Client: My target is a bacterial glutamine amidotransferase domain-containing protein: MRKSLRVGVIGDYNPASRFHAATNTALGHAADALALAVDVEWLPTPALAEDGYEAVLIPFDALWCAPGSPYQSMAGALQAIQFARERGRPFFGT

My starting design is an antibody Fv: VH: EVTLKESGPALVKPTQTLTLTCTFSGFSLSTSGVYAGWIRQPPGKALEWLANIYLRDGKSYNPSLKNRLTISKDTSKNQVVLTMTNMDPVDTATYYCARTYNNNIDVWGQGTMVTVSS VL: DIQMTQSPSSLSASVGDRVTITCLASEDIDGYLAWYQQKPGKAPKLLIYAAFILASGVPSRFSGSGSGTDYTLTISSLQPEDFATYYCQQSFKLPYTFGGGTKVEIK

The predicted pose of the binder on its target:
């Protein structure tokens, strides 16, 4: 029986960003509070810009739009948001 | 030790299709946050990013070359392949394969020089 | 596309000198900047990412600074092995773009 959730964070991870660090911390705190294992994977927005992007997103139970700066590919970010809405994935974003 | 090595033809005639193979070791393209890509540098000119390939076959291309570029991978062979159509003498450059980790290009191949001429 | 203008294009300096290389972005890139070193006949190596973070194994004489559009790579005490060409690169938005390079020669 698996209790692990796969969360895809839509964003261009920057190890110097306090907002990106806070996103990882928040997911860790929520996982601990709920006694759940959460597997977090950051999904670079350029990976989502081309046809076939759905295959990148399908494995995730939930999607989260990273806070902060403009995305490297706004088109990729928007496709992820649209995917979440049309496929009924839980979605969190700013 | 992470390594990447480019292979392909040193000479290509105008209009031909270039195929470059990057053979890598010491890492996996199945690891989250790890991608591979291609950059070129014409002699005496700026480096130019070409394409990246991501986990689950996500891809990105330089828009100025998008219609000419195809990137693919074969993880069982530890290879990334770049195809560039309709080569022209202005495409003469050193072509580099590169690994990106956590959104930073952290390892480059040695590069392979490709000359496009009659 | 974001243009990256590097200066100077070349310089000569003595061992022990403080060397400064600048990189100007055509628009605000919010610290999404990396520096690479390339020695003749060798692959480029990552020195600095996120404008100021040293890559693993990079000597502490290298440092990065800047914000907005203006970025600087500093070598606090130039060593003979620092003879190389240095490139900046932005990762703020696609396409990724590079500076034209700065060739550093040791007298």

How does it sit on the target?

Consultant: Every structure and binding outcome here comes from computation, with nothing measured. I number each chain sequentially and mark binder residues HC (heavy chain) or LC (light chain); unmarked residues are the target's.

HC R56, in CDR-H2, forms a salt bridge with E41 and lies against V56, P59 and F60, close to the like-charged R6. HC Y54 covers P44, P46 and A47, while framework residue HC K66 pairs with E50. CDR-H3 reaches Y13 and Q72, and CDR-L3 gathers around P70 and Q72. LC F52 and LC I53 rest on A16. This is our initial parent sequence, the reference until a variant improves on it.

Client: Take HC G to L at position 58 with LC F to I at position 92. The glycine grazes A47 and V56; the phenylalanine rests on P70. Is this variant a gain or a loss for binding, in your view?

Consultant: Seemingly a large loss, as predicted. No reliable pose emerges. Leucine may crowd the helices or restrict a flexible turn, but the swaps cannot be separated.

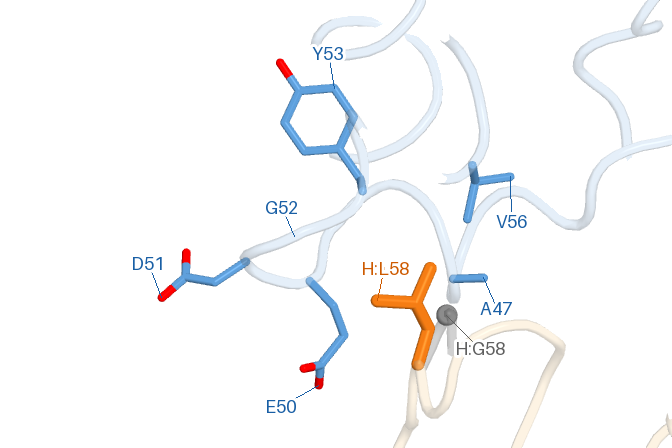
HC G to L at position 58 near target A47, E50 and V56, with the old residue gray, the new orange and the target blue. Here and below, any dashes link polar atoms that lie close in one sampled model; the description keeps to bonds found in a majority of the models.

Client: Consider HC N to Y at position 102, against Y13, and LC S to Y at position 91, whose backbone hydrogen-bonds to Q72. Which direction does binding move?

Consultant: Upward in the prediction, so both swaps enter the parent sequence. Both contacts persist, though LC F52 leaves A16. An aromatic ring may suit Y13 better than a small amide, but neither swap is isolated.

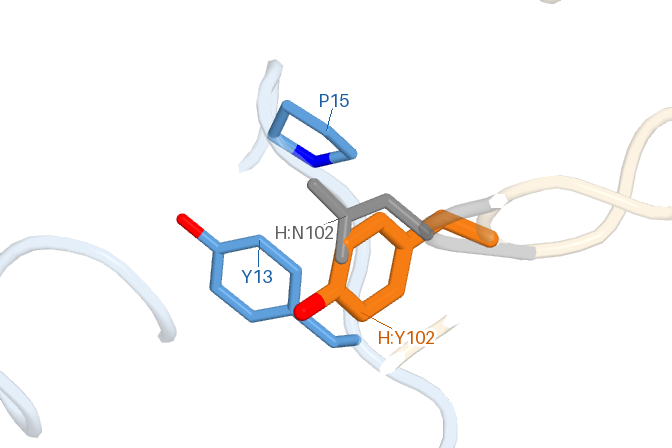
HC N to Y at position 102, with target Y13 and P15.

Client: Determine whether binding rises after HC Y to M at position 35, which rests on P44, and LC Y to L at position 91, the backbone partner of Q72.

Consultant: No, predicted binding falls sharply. The Q72 bond survives, but HC M35 only brushes P44 and HC Y54 loses P46. Whether that thinner packing causes the drop is unclear.

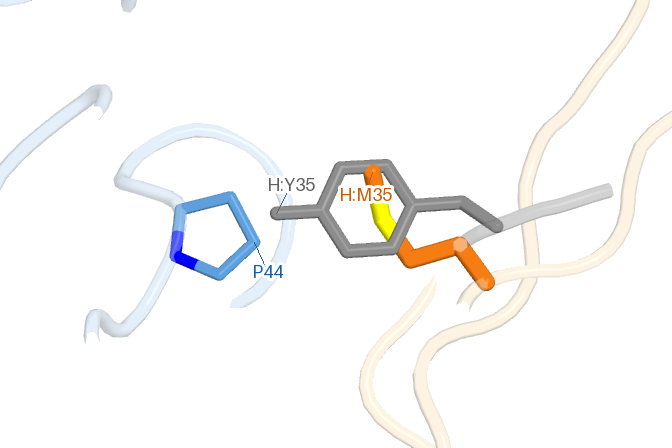
HC Y to M at position 35, with target P44.

Client: In this parent sequence, HC R56 meets E41, P59 and F60, and both touches V56 and hydrogen-bonds to its backbone. LC L94 touches P46 and pairs backbones with Q72. Does HC R to Y at position 56, with LC L to E at position 94, do anything to binding at all?

Consultant: Yes, it greatly weakens predicted binding, leaving no dependable pose. Tyrosine cannot form the salt bridge, and glutamate brings charge beside a nonpolar proline; either could be responsible.

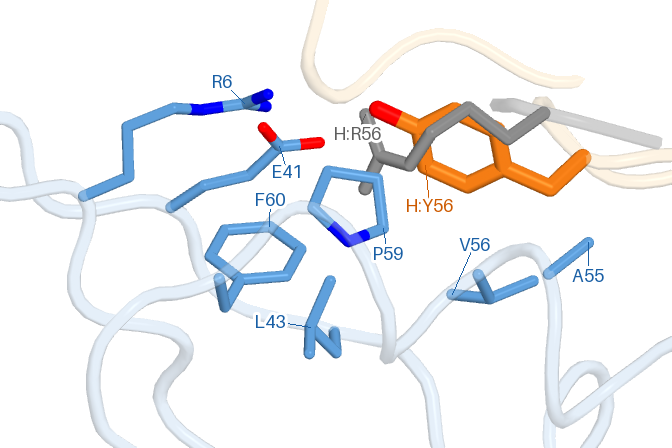
HC R to Y at position 56, with target R6, E41, V56 and F60.

Client: This variant has HC Y to M at position 54, HC L to K at position 55 and LC Y to W at position 32. HC Y54 covers P44, P46 and A47, HC L55 skims E41 and V56, and LC Y32 skims N14. Can it out-bind the parent sequence?

Consultant: No, it is predicted to fall far short. Its placement is uncertain, so contacts offer no explanation. Tryptophan's bulk is one possibility.

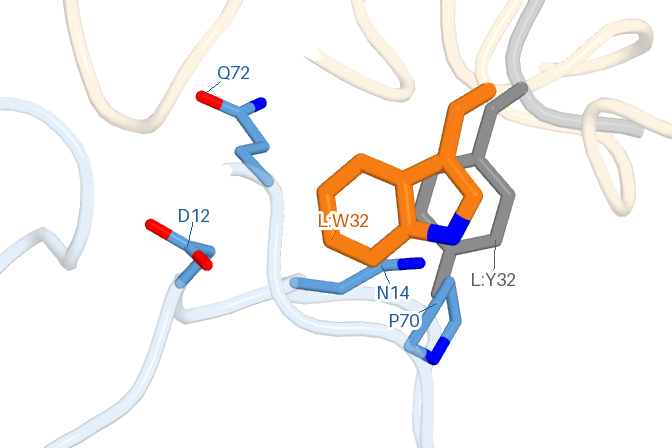
LC Y to W at position 32, with target D12, N14, P70 and Q72.

Client: Take HC S to R at position 60, against P46, and HC Y to H at position 102, against Y13. Would you call that a gain or a loss?

Consultant: Seemingly a heavy loss in predicted binding, with no trustworthy pose. Arginine may be too large beside P46, and histidine offers Y13 less nonpolar surface.

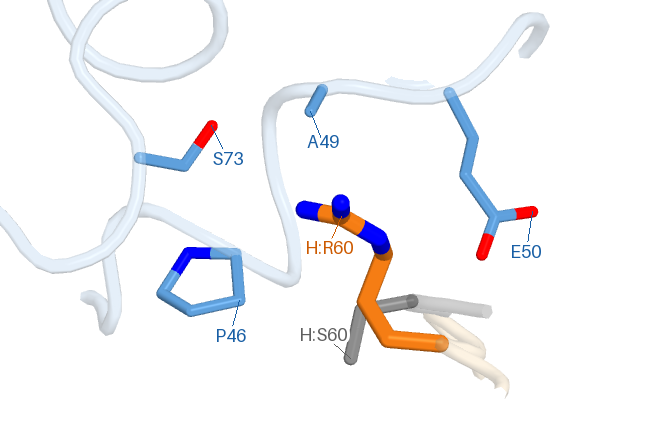
HC S to R at position 60, with target P46, E50 and S73.

Client: Which direction does binding move with HC R to I at position 56, the partner of E41 and V56, plus LC F to K at position 92, over P70?

Consultant: Steeply downward, as modelled. HC I56 keeps only its packing against V56. LC K92 still reaches P70, and HC S32 gains a hydrogen bond to E41. That probably cannot replace arginine's charge and long reach, though the lysine may also cost something.

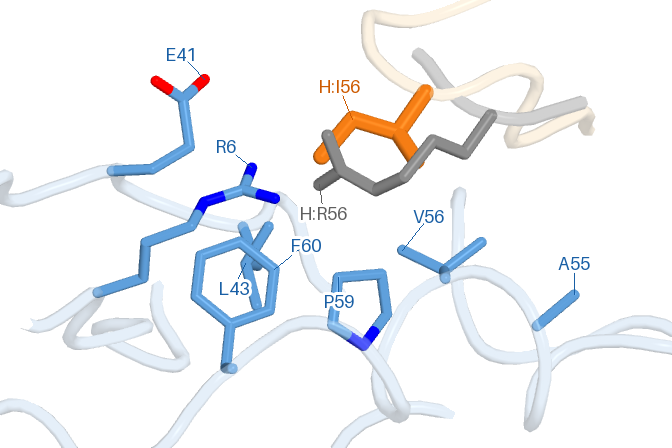
HC R to I at position 56, with target E41, V56, P59 and F60.

Client: These swaps are all HC: Y to H at position 54, K to R at position 59 and S to K at position 60. The tyrosine covers P44, P46 and A47, the lysine grazes P46, A47 and E50, and the serine meets P46. Determine whether binding rises.

Consultant: No, computed binding falls a long way. The antibody sits differently, with HC H54 touching and hydrogen-bonding to E50, and neither HC R59 nor HC K60 holding a consistent contact. The swaps apparently spoil the fit around P46.

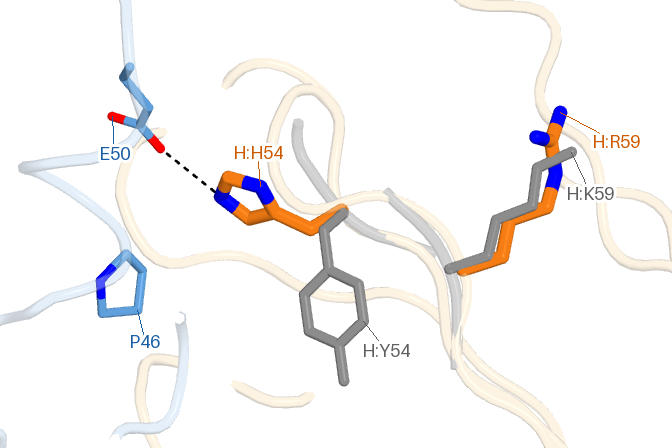
HC Y to H at position 54 and K to R at position 59 near target P46 and E50, with the parent overlaid on the variant's pose.

Client: LC Y32 skims N14, while LC L94 meets P46 and the Q72 backbone. Do LC Y to L at position 32 and LC L to H at position 94 do anything to binding?

Consultant: Not really, the prediction is neutral, and the parent sequence stays. LC L32 still skims N14. LC H94 loses P46 but keeps the backbone bond, and LC K93 slips off Q72. A bond made through the backbone may explain the tolerance for another side chain.

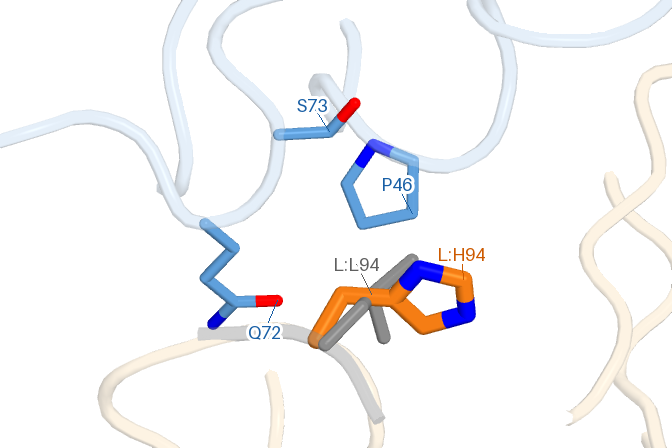
LC L to H at position 94, with target P46, Q72 and S73.

Client: Consider LC Y to S at position 91, whose backbone bonds to Q72, and LC K to R at position 93, which leans on Q72. Can this variant out-bind the parent sequence?

Consultant: No, it roughly ties in the prediction and is not kept. The backbone bond remains, while LC R93 only grazes Q72. Restoring serine at little apparent cost hints that HC Y102 drives the earlier gain, though the accompanying swap clouds that inference.

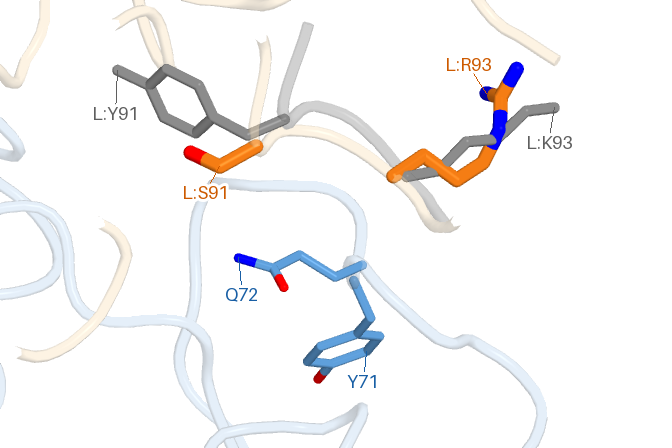
LC Y to S at position 91 and K to R at position 93, with target Y71 and Q72.

Client: Is HC Y to L at position 102, with LC F to L at position 92, a gain or a loss? Those rings rest on Y13 and P70, respectively.

Consultant: Seemingly a loss, by the prediction. HC L102 hardly reaches Y13, while LC L92 keeps P70 and adds a backbone bond with Q72. Hydrogen bonds from HC R56 to V56 and HC N103 to Q72 disappear. One or both rings may help seat the wider interface.

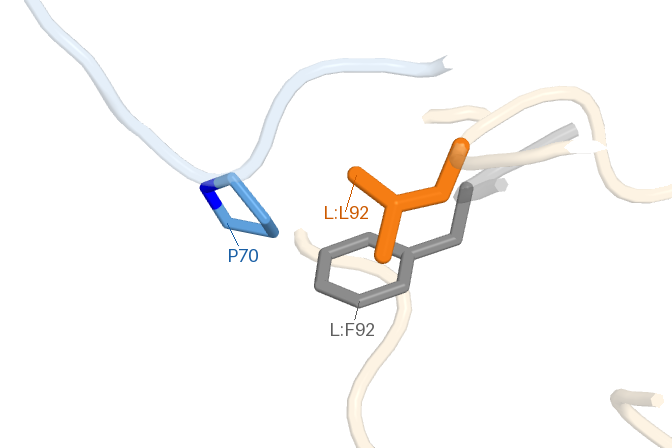
LC F to L at position 92, with target P70.

Client: Pair HC G to L at position 58, which grazes A47 and V56, with LC Y to L at position 32, which grazes N14. Which direction does binding move?

Consultant: Downward, as computed. LC L32 stays marginal, while HC L58 presses on A47 and V56. HC R56 gains packing on E41 but loses its V56 hydrogen bond, HC Y35 loses P44, and HC Y54 loses P46. Added bulk at HC position 58 probably displaces its neighbours, so a new contact need not mean a better interface.

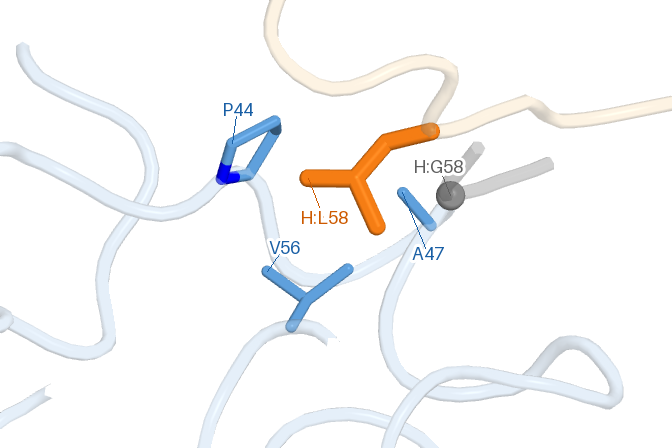
HC G to L at position 58, with target P44, A47 and V56.

Client: Determine whether binding rises after HC Y to L at position 102, against Y13, and LC Y to H at position 96, which touches and hydrogen-bonds to Q72.

Consultant: No, predicted binding falls. HC L102 still meets Y13, and LC H96 keeps the hydrogen bond without the packing. The bonds from HC R56 to V56 and LC Y91 to Q72 vanish. The smaller side chains may support the surrounding loops less well.

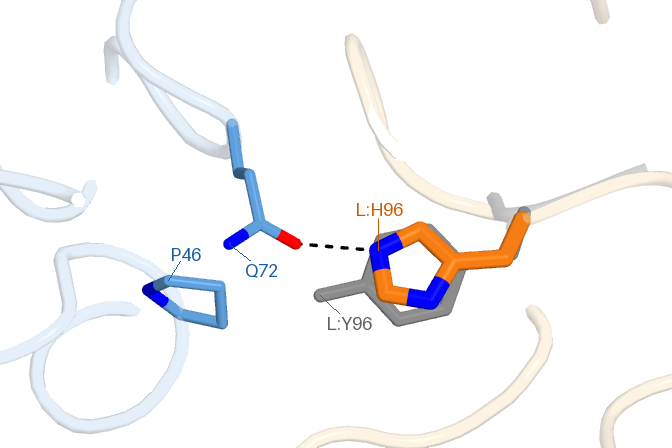
LC Y to H at position 96, with target P46 and Q72.

Client: On HC, take Y to K at position 54, R to Y at position 56 and N to G at position 103. The tyrosine covers P44, P46 and A47, the arginine holds E41 and V56, and the asparagine hydrogen-bonds to Q72 and the Y13 backbone. Does that do anything to binding?

Consultant: Yes, it severely weakens modelled binding, and no credible pose remains. Removing a salt bridge, a ring and a bridging amide together is probably too much.

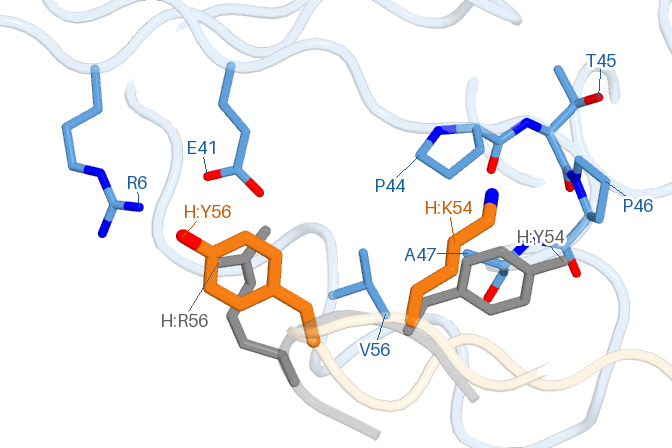
HC R to Y at position 56 and Y to K at position 54, overlaid on the parent's pose near target E41, P44, P46 and V56.

Client: Again on HC, take Y to L at position 35, Y to M at position 54 and L to K at position 55. Both tyrosines touch P44, the latter also P46 and A47, and the leucine skims E41 and V56. Can this out-bind the parent sequence?

Consultant: Yes, it is predicted to, and it becomes the parent sequence. HC K55 forms a salt bridge with E41, HC M54 keeps P44, HC L35 has no lasting contact, and LC Y32 gains a hydrogen bond to N14. The new charge pair plausibly outweighs the lost packing. The same swaps at HC positions 54 and 55 fare badly alongside LC W32, suggesting that the tryptophan hurts or that HC L35 helps accommodate them.

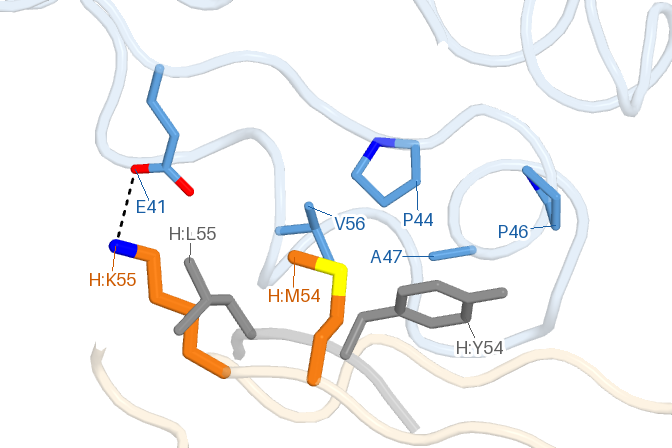
HC Y to M at position 54 and L to K at position 55, with target E41, P44 and V56.

Client: What about HC G to Y at position 58, lightly touching A47 and V56, with HC S to A at position 60, against P46: gain or loss?

Consultant: Seemingly a large loss in expected binding. There is no convincing pose. Crowding at HC position 58 would fit both leucine variants there, although the alanine may contribute.

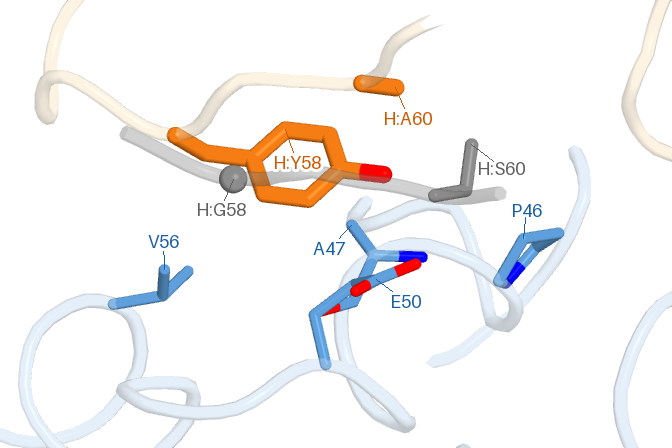
HC G to Y at position 58 and S to A at position 60, with target P46, A47, E50 and V56.

Client: HC K59 brushes P46, A47 and E50, and HC N103 links Y13 with Q72. Which direction does binding move with HC K to M at position 59 and HC N to H at position 103?

Consultant: Far downward in the prediction, with the placement unresolved. Histidine may not reproduce the amide's hydrogen bonds, and methionine removes a positive charge near E50.

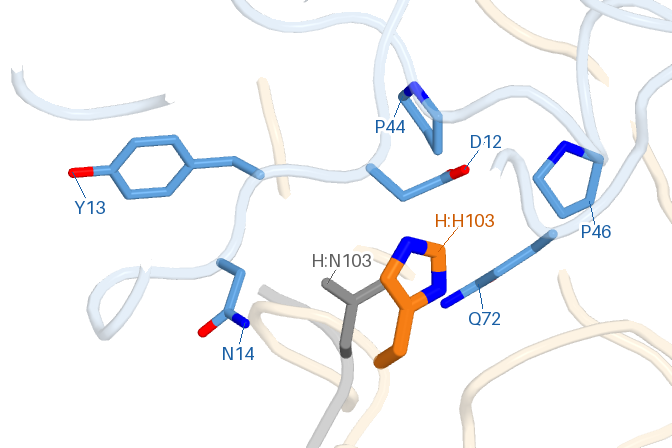
HC N to H at position 103, overlaid on the parent's pose near target Y13, N14 and Q72.

Client: LC Y32 now hydrogen-bonds to N14 and lies against N14 and P70, while LC F52 has no stable contact. Determine whether binding rises after LC Y to L at position 32 and LC F to S at position 52.

Consultant: Yes, predicted binding rises, and both swaps are kept. LC L32 merely brushes N14, and LC S52 makes no consistent contact. The contacts do not explain this gain.

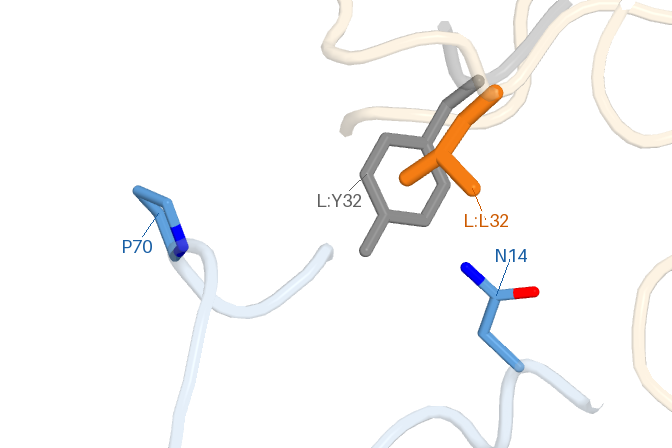
LC Y to L at position 32, with target N14 and P70.

Client: Which design comes out best overall?

Consultant: That variant, whose sequence is: VH: EVTLKESGPALVKPTQTLTLTCTFSGFSLSTSGVLAGWIRQPPGKALEWLANIMKRDGKSYNPSLKNRLTISKDTSKNQVVLTMTNMDPVDTATYYCARTYYNNIDVWGQGTMVTVSS VL: DIQMTQSPSSLSASVGDRVTITCLASEDIDGLLAWYQQKPGKAPKLLIYAASILASGVPSRFSGSGSGTDYTLTISSLQPEDFATYYCQQYFKLPYTFGGGTKVEIK

It carries HC L35, M54, K55 and Y102, plus LC L32, S52 and Y91. Its interface is modelled with confidence, and its predicted binding is far better than the starting design's.

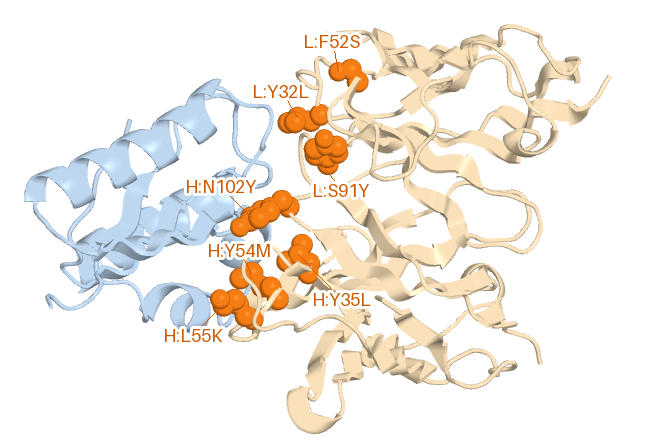
The whole final complex, with the target pale blue, the binder pale orange and side chains that differ from the start as orange spheres.

Client: So what does this target want from a binder?

Consultant: The predictions favor positive charge facing its glutamates: HC K55 and HC R56 at E41, and HC K66 at E50. Arginine's length also lets it reach V56, P59 and F60. They favor aromatic rings at HC position 102 against Y13 and LC position 92 against P70, with a nonpolar side chain such as HC M54 over P44.

Q72 is the hydrogen-bonding hub, held by HC N103, LC Y96 and the backbone at LC positions 91 and 94, where some side-chain variation is tolerated.

The predictions argue against enlarging HC G58 or HC S60, and against replacing HC R56 or HC N103. Because every variant combines swaps, each of these preferences remains an inference.